The FeoA-like domain surface and the nanobody that covers it

The surface considered here belongs to the ferrous iron transporter FeoA-like domain-containing protein, a small domain of a family associated with bacterial iron uptake. The nanobody covered a patch built from one helix, the loop that follows it, and a nearby strand with its adjoining loop. The patch mixed exposed nonpolar side chains with a largely basic rim. All structures and binding effects described below are computed estimates, and only experiments could confirm them.

Target sequence: MKTLKATPCGQTVKVVKIENKGPIKRRIMDMGITKGVNIFVRKVAPLGDPIEVTVRGYELSLRKADAESIIVE

Starting nanobody sequence: QVQLQESGGGLVQAGGSLRLSCAASGSVSRIFFAGWYRQAPGKEREFVATIFSDGRTYYADSVKGRFTISRDNAKNTVYLQMNSLKPEDTAVYYCAVVLRSEDDDEDFYEYWGQGTQVTVSS

Backbone model:
């Protein structure tokens, strides 16, 4: 199982689950990142943070700590 | 059960305005994120606008500055104000919402409306 943080740019992956609980999971879900949604990794900044993605048609900038909690396939 | 009712579509001349509404009814706890998508004949459905529960909004580049998404939490209704309409905006517009389950706050339900036609004549 891999995380969104570990996903190379240019790949589309599907969310399997969010591994964290409580406020961090809630924040991720409030951005529209829920089980089964596709995420395209557009680019990753030089230090791996932030990670810019497209989800549900819109663009988000994610912290790598949040991306570590997003399990993908 | 949750039902979405889109309204406000129709025929309008270029440069005109329309306001779309998407009312959620049934066993809703609350809309925590909502968006509008559109599909022109022979094209894939494309993103138009979204609004998050914290009030943040995002727009497709093609509609920025012309369209405004908003919400009325008391009515469980999401709006899309469409100004300066162009023939290229002609499409069926779909509302999509994600609701948190009342029984388990880790469960989410995604619903789509049936669509409302917007036609912009030149």
């Amino acid at each position: 199982m891999k995380t969104l943080k570990a996903t190379p740019c240019g790949q589309t992956v599907k969310v399997v689950k969010i591994e964290n609980k409580g406020p961090i999971k809630r924040r991720i879900m409030d951005m529209g990142i829920t089980k089964g949604v596709n995420i395209f990794v557009r680019k990753v900044a030089p230090l791996g943070d932030p990670i810019e993605v497209t989800v549900r048609g819109y663009e988000l900038s994610l912290r790598k700590a949040d991306a570590e909690s997003i399990i993908v396939e | 059960q949750v039902q979405l009712q889109e309204s406000g579509g129709g025929l309008v001349q270029a440069g005109g305005s329309l306001r779309l509404s998407c009312a959620a009814s049934g066993s809703v706890s609350r809309i925590f994120f909502a968006g509008w998508y559109r599909q022109a004949p022979g094209k894939e459905r494309e993103f138009v606008a979204t609004i998050f529960s914290d009030g943040r909004t995002y727009y497709a580049d093609s509609v920025k500055g012309r369209f405004t998404i908003s919400r009325d939490n008391a009515k469980n209704t999401v709006y899309l104000q469409m100004n300066s309409l162009k023939p290229e905006d002609t499409a069926v517009y779909y509302c999509a919402v994600v609701l948190r389950s009342e029984d388990d706050d880790e469960d989410f339900y995604e619903y789509w409306g049936q669509g409302t036609q917007v036609t912009v004549s030149s």

Residues were numbered sequentially along each chain, so antibody numbering schemes do not apply. On the target, the helix contributed Lys25, Arg26, Met29, Asp30 and Met31, the strand Tyr58, Glu59 and Leu60, and the loops Gly32, Thr34, Arg56 and Gly57. In the starting model, the binder's CDR1 residues Phe32 and Phe33 lay on the helix end and on target Arg56 and Tyr58, respectively. Its CDR2 residues Phe52 and Tyr58 covered the strand. In CDR3, Arg100, Asp105, Glu106 and Glu110 formed salt bridges with target Asp30, Arg26, Lys25 and Arg56, in that order, while Phe108 rested on Met29. Each round below mutated the current parent sequence, and a mutant replaced that parent only if it ranked better.

Round 1. In CDR1, the mutation was Phe33 to Asp. It was predicted to impair binding, and the parent sequence was kept. Phe33 had lain against the target's Arg56 and Tyr58, whereas the Asp33 variant gave no reliable binding arrangement. A likely reason is that a small, charged side chain could not replace the aromatic surface offered to Tyr58.

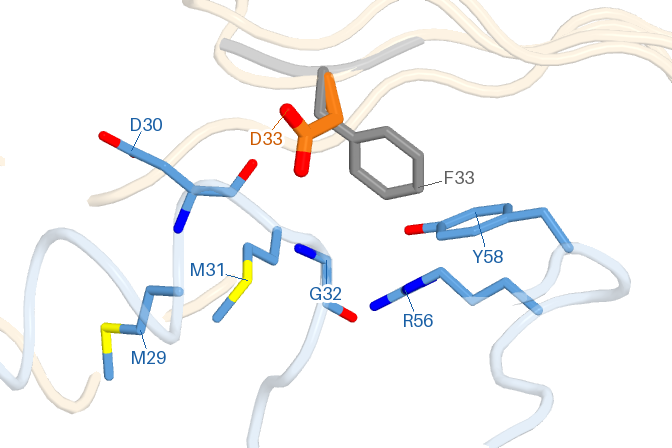
Close-up of Phe33 to Asp laid onto the parent pose, with the old side chain in gray, the new one in orange, and target residues Met29, Asp30, Met31, Gly32, Arg56 and Tyr58 in blue. Only one of the repeated predictions is pictured each time, with dashes for its possible hydrogen bonds; some don't hold up in repeat predictions, and the text doesn't count them.

Round 2. Two neighboring CDR2 residues were mutated together, Phe52 to Asp and Ser53 to Leu. The double mutant ranked worse than the parent sequence, which was retained. Phe52 had covered the target's Met31, Tyr58 and Leu60, while Ser53 had only grazed Asp30. Neither new residue could be placed with confidence. Putting a charge against this mostly nonpolar surface was probably unfavorable, although the part played by Leu53 could not be separated.

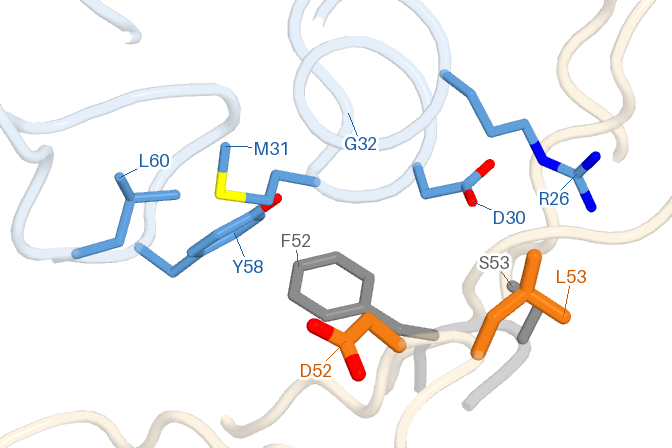
Close-up of Phe52 to Asp and Ser53 to Leu, with target residues Arg26, Asp30, Met31, Gly32, Tyr58 and Leu60.

Round 3. The next pair joined Phe52 to Val in CDR2 with Arg100 to Met in CDR3. Predicted binding was essentially unchanged, so the parent sequence stayed in place. Val52 kept only light contact with the target's Met31 and Tyr58, and touched Asp30. Met100 had no steady partner, whereas Arg100 had formed a salt bridge with Asp30 while sitting close to the like-charged Arg26. Relief from that repulsion may have offset the lost attraction.

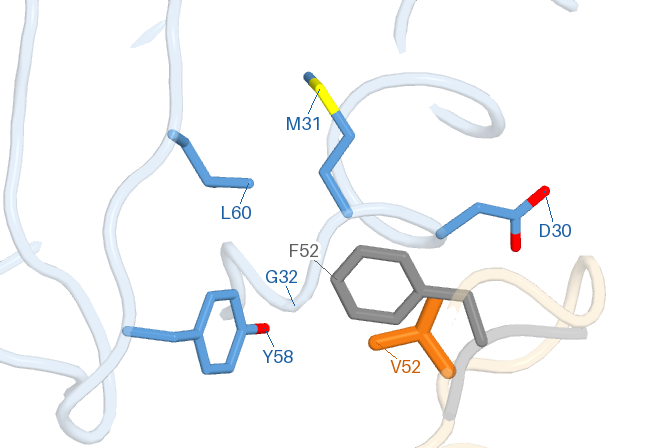
Close-up of Phe52 to Val, with target residues Asp30, Met31, Gly32, Tyr58 and Leu60.

Round 4. Three mutations were combined: Phe32 to Asn in CDR1, Ser53 to Met in CDR2 and Glu110 to Ile in CDR3. Together they were predicted to destabilize the complex, and the parent sequence was not replaced. Phe32 had rested on the target's Met29 and Asp30, Ser53 had made slight contact with Asp30, and Glu110 had paired with Arg56. The model of the triple mutant was not dependable at any of these sites. Loss of the negative charge facing Arg56 may have contributed, but the three effects could not be told apart.

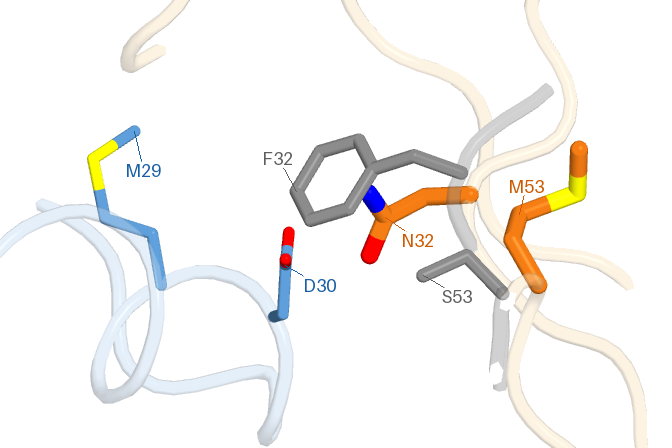
Close-up of Phe32 to Asn and Ser53 to Met, with target residues Met29 and Asp30.

Round 5. Asp105 in CDR3 was mutated to Pro. The variant ranked about level with the parent sequence, which was carried on. The salt bridge between Asp105 and the target's Arg26 disappeared, leaving Pro105 with a slight touch on Met29. Elsewhere, the binder's Phe32 left Met29 and Asp30, while its Phe52 reached Gly32 and its Arg56 side chain hydrogen-bonded to the backbone of Asp30. These gains may have balanced the losses.

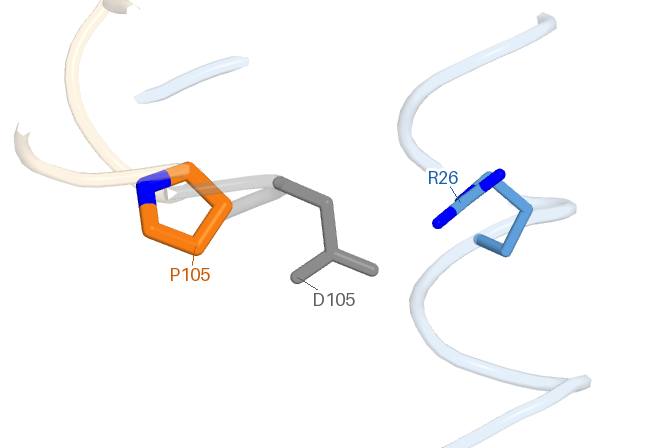
Close-up of Asp105 to Pro, with target residue Arg26.

Round 6. A single CDR3 mutation, Glu110 to Leu, was tested. It was predicted to impair binding, and the parent sequence remained. Glu110 had formed a salt bridge with the target's Arg56, and no trustworthy pose was obtained with Leu110. Leucine has no charge with which to answer the arginine, which is the simplest explanation for the decline.

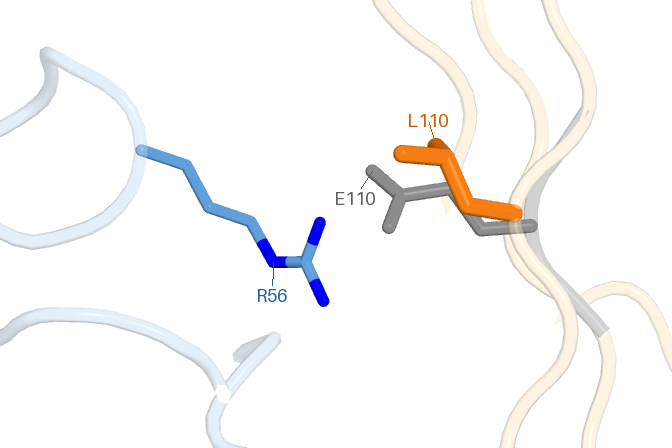
Close-up of Glu110 to Leu laid onto the parent pose, with target residue Arg56.

Round 7. Val98, also in CDR3, was mutated to Leu. Predicted binding was improved, and this variant became the new parent sequence. Val98 had made only marginal contact with the target's Arg56, whereas Leu98 packed against it, probably because the larger side chain could cover more of the arginine's nonpolar portion. Asp105 also gained a salt bridge with Lys25, although the one between Glu110 and Arg56 was lost from the model.

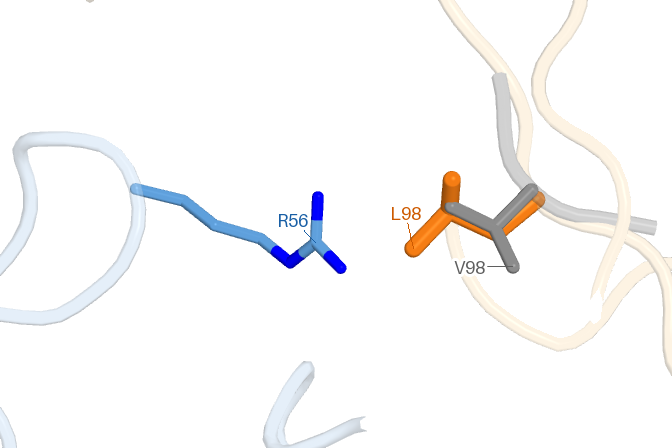
Close-up of Val98 to Leu, with target residue Arg56.

Round 8. Position 32 in CDR1 was revisited with Phe32 to Val. The mutant ranked far better and was adopted as the parent sequence. In the preceding parent, Phe32 had packed on the target's Met29, Asp30 and Thr34; Val32 kept only Asp30. Phe108 now packed on Met29, and the salt bridge from Glu110 to Arg56 returned, while that from Asp105 to Lys25 was lost. The smaller valine may have left room for neighboring residues to settle, though the contacts alone do not account for so large a gain.

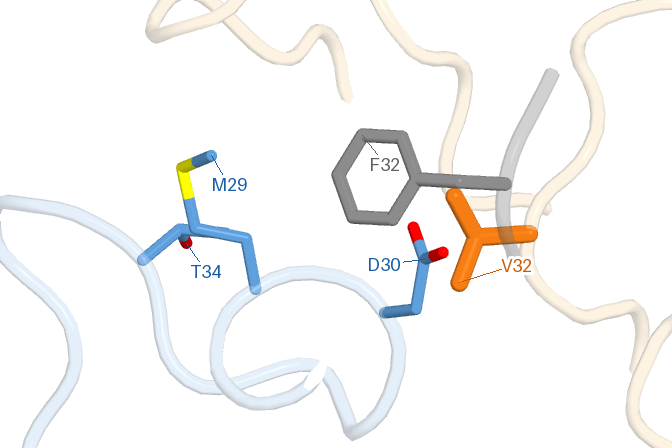
Close-up of Phe32 to Val, with target residues Met29, Asp30 and Thr34.

Round 9. Phe52 to Arg in CDR2 was combined with Arg100 to Leu and Phe108 to Asn in CDR3. This triple mutant ranked far worse, leaving the parent sequence unchanged. Phe52 had covered the target's Met31 and Tyr58; Arg52 instead packed on Asp30 and Met31 and hydrogen-bonded to the backbone of Asp30. Leu100 gained Met29, while Asn108 exchanged packing on Met29 and Thr34 for a hydrogen bond to the backbone of Lys35. The whole pose shifted, and Val32 lost Asp30. Losing two aromatic side chains from a nonpolar surface probably outweighed the new polar contacts, but no single mutation can be blamed.

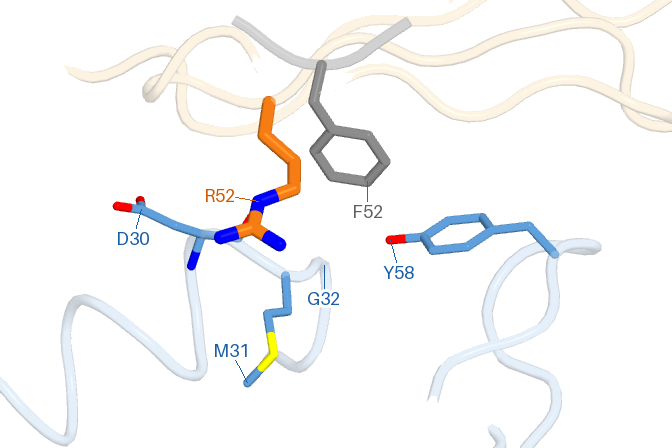
Close-up of Phe52 to Arg, with target residues Asp30, Met31, Gly32 and Tyr58.

Round 10. The mutations were Arg56 to Gly in CDR2, with Leu98 to Asp and Asp105 to Leu in CDR3. The combination was predicted to impair binding severely, and the parent sequence was kept. The binder's Arg56 had lightly touched the target's Asp30 and Met31, Leu98 had packed on the target's Arg56, and Asp105 had brushed Arg26 and Met29. None of the replacements was confidently placed. Loss of the nonpolar bulk of Leu98 may have mattered, but the contributions remain entangled.

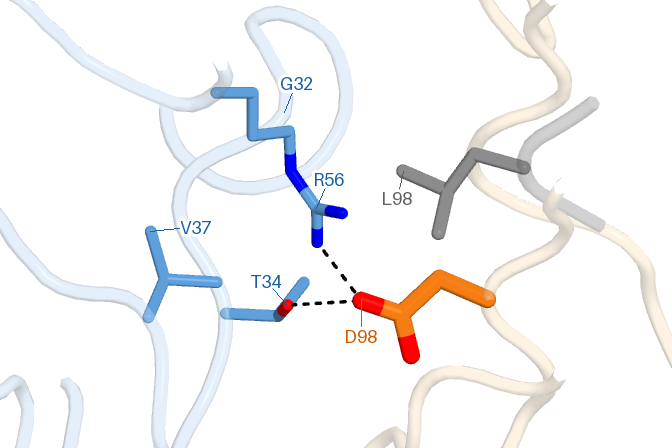
Close-up of Leu98 to Asp, with target residues Gly32, Thr34, Val37 and Arg56.

Round 11. Val32 to Met in CDR1 was paired with Glu110 to Tyr in CDR3. Predicted binding was greatly reduced, so the parent sequence was not replaced. Val32 had packed on the target's Asp30 and Glu110 had bridged to Arg56; with both mutated, the model no longer converged on a credible complex. The missing negative charge at position 110 offers a plausible reason, as in round 6, but the effect of Met32 is unresolved.

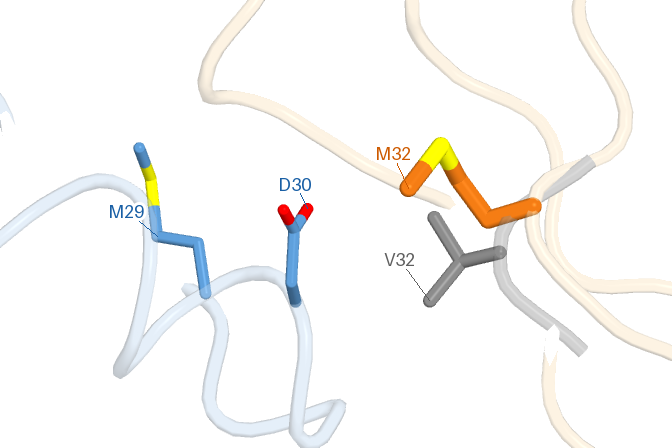
Close-up of Val32 to Met laid onto the parent pose, with target residues Met29 and Asp30.

Round 12. The binder's Arg56, in CDR2, was mutated to His. The variant ranked worse, and the parent sequence went forward again. Arg56 had made only light contact with the target's Asp30 and Met31, and His56 made no lasting contact. So small a change at the interface does not fully explain the decline.

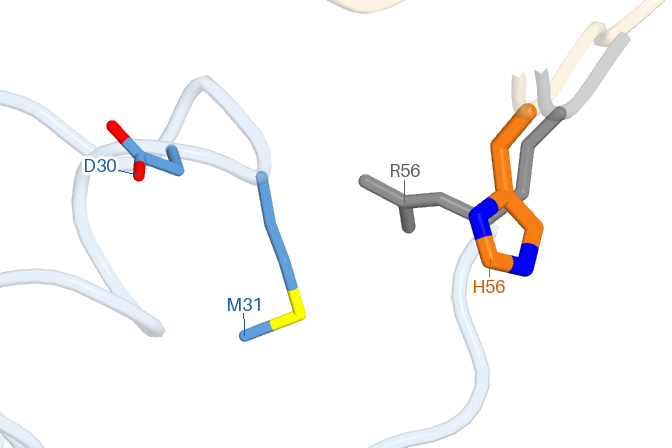
Close-up of the binder's Arg56 to His, with target residues Asp30 and Met31.

Round 13. Arg30 to Gly in CDR1 was combined with Asp107 to Glu in CDR3. The pair was predicted to stabilize the complex and became the new parent sequence. Neither position held a steady target contact before or after mutation, although the neighboring Glu106 now packed on the target's Met29. Removing a positive charge from a binder that faces Lys25 and Arg26 may have helped at a distance, but the contacts do not settle the matter.

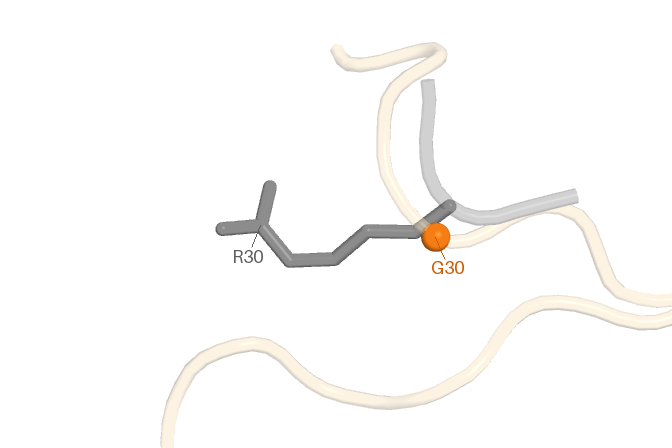
Close-up of Arg30 to Gly, with no target residue close enough to be drawn.

Round 14. Phe33 to Leu in CDR1 was tested with Ser53 to Arg in CDR2. The double mutant ranked worse, and the parent sequence was retained. Phe33 had packed on the target's Arg56 and Tyr58, while Leu33 only skimmed Asp30, Met31, Gly32 and Tyr58. Ser53 had been without a steady contact, but Arg53 came close to the target's Arg26. Repulsion between these two positive charges is a reasonable suspect, though the pair was not separated.

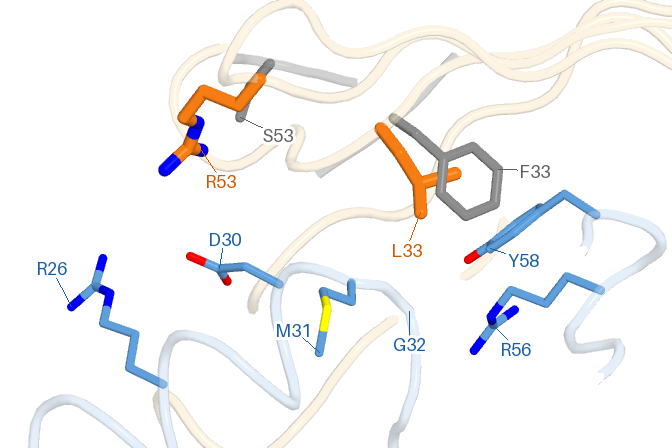
Close-up of Phe33 to Leu and Ser53 to Arg, with target residues Arg26, Asp30, Met31, Gly32, Arg56 and Tyr58.

Round 15. Phe33 to Leu was combined with two CDR2 mutations, Thr57 to Ile and Tyr58 to Leu. Predicted binding was improved, and the triple mutant replaced the parent sequence. Leu33 again made only light contacts, with Met31, Gly32 and Tyr58 of the target, and position 57 touched nothing steadily before or after. Leu58 still packed on the target's Tyr58 but lost Leu60. The binder's Asp61 also no longer sat close to the like-charged Glu59, which may have helped, although the credit cannot be divided among the mutations.

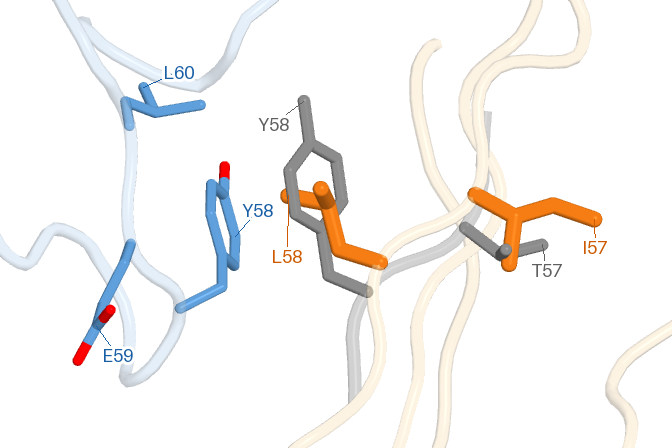
Close-up of the binder's Tyr58 to Leu and Thr57 to Ile, with target residues Tyr58, Glu59 and Leu60.

Round 16. The mutations were Arg56 to Leu in CDR2, with Asp103 to Tyr and Glu106 to Asp in CDR3. The triple mutant ranked about the same, so the parent sequence was not replaced. The binder's Arg56 had only brushed the target's Met31 and Leu60, and Leu56 held no steady contact; neither did position 103 with either residue. Asp106 kept the salt bridge to Lys25 but lost the packing on Lys25 and Met29. Preservation of that charge pair may explain why little changed.

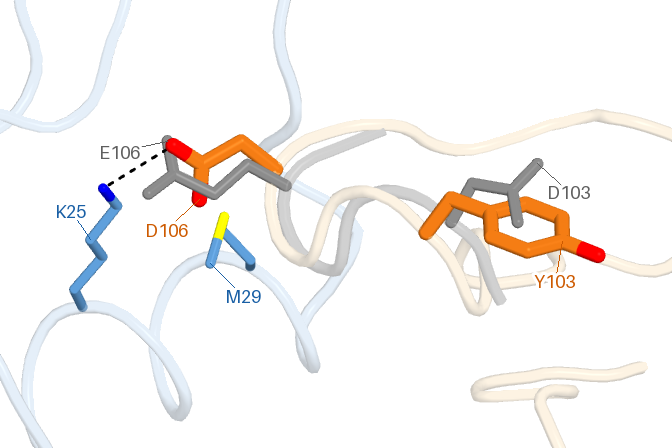
Close-up of Glu106 to Asp and Asp103 to Tyr, with target residues Lys25 and Met29.

The best design overall was therefore the parent sequence established in round 15, which was predicted to bind far better than the starting nanobody. It carried Arg30 to Gly, Phe32 to Val, Phe33 to Leu, Thr57 to Ile, Tyr58 to Leu, Val98 to Leu and Asp107 to Glu.

Final nanobody sequence: QVQLQESGGGLVQAGGSLRLSCAASGSVSGIVLAGWYRQAPGKEREFVATIFSDGRILYADSVKGRFTISRDNAKNTVYLQMNSLKPEDTAVYYCAVLLRSEDDDEEFYEYWGQGTQVTVSS

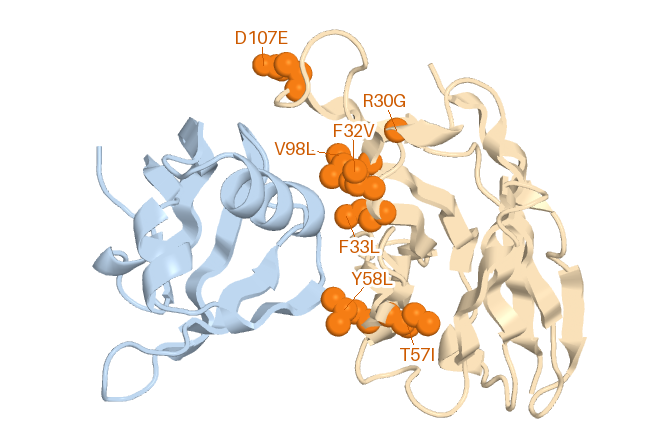
The whole final complex, with the target in pale blue, the binder in pale orange, and the side chains that differ from the start shown as orange spheres.

What this target wants from a binder, as far as the predictions show, is nonpolar cover at the center and well-placed negative charge at the basic rim. Binder position 98 favored leucine over valine against target Arg56. Position 110 favored glutamate for the same arginine: leucine alone was unfavorable, and isoleucine and tyrosine appeared only in combinations that ranked worse. Glutamate at 106 served Lys25, and aspartate seemed tolerable there within a neutral combination. The salt bridge from Asp105 to Arg26 appeared dispensable, since proline left the ranking unchanged.

Over Met31 and Tyr58, position 52 appeared to suit a nonpolar side chain. Valine was tolerated in a pair, whereas aspartate and arginine occurred in losing combinations. Phe108 belonged to the final contact with Met29 and Thr34, but its only replacement, asparagine, was tested alongside other mutations. Position 32 clearly favored valine over phenylalanine. Position 33 disfavored aspartate, while leucine gave mixed results that depended on its companions. Leucine at 58 was compatible with an improved design but was never tested alone.

The predictions also advised against adding positive charge near Arg26, as the Arg53 combination suggested, and against assuming that more contact is always better. Arg100 remained ambiguous, because it paired with Asp30 while crowding Arg26. The binder's own Arg56 was preferable to histidine, for reasons the contacts did not reveal. Tyr37, Phe47 and Thr50 contributed to the final interface but were never varied, so their importance remains an inference from the model.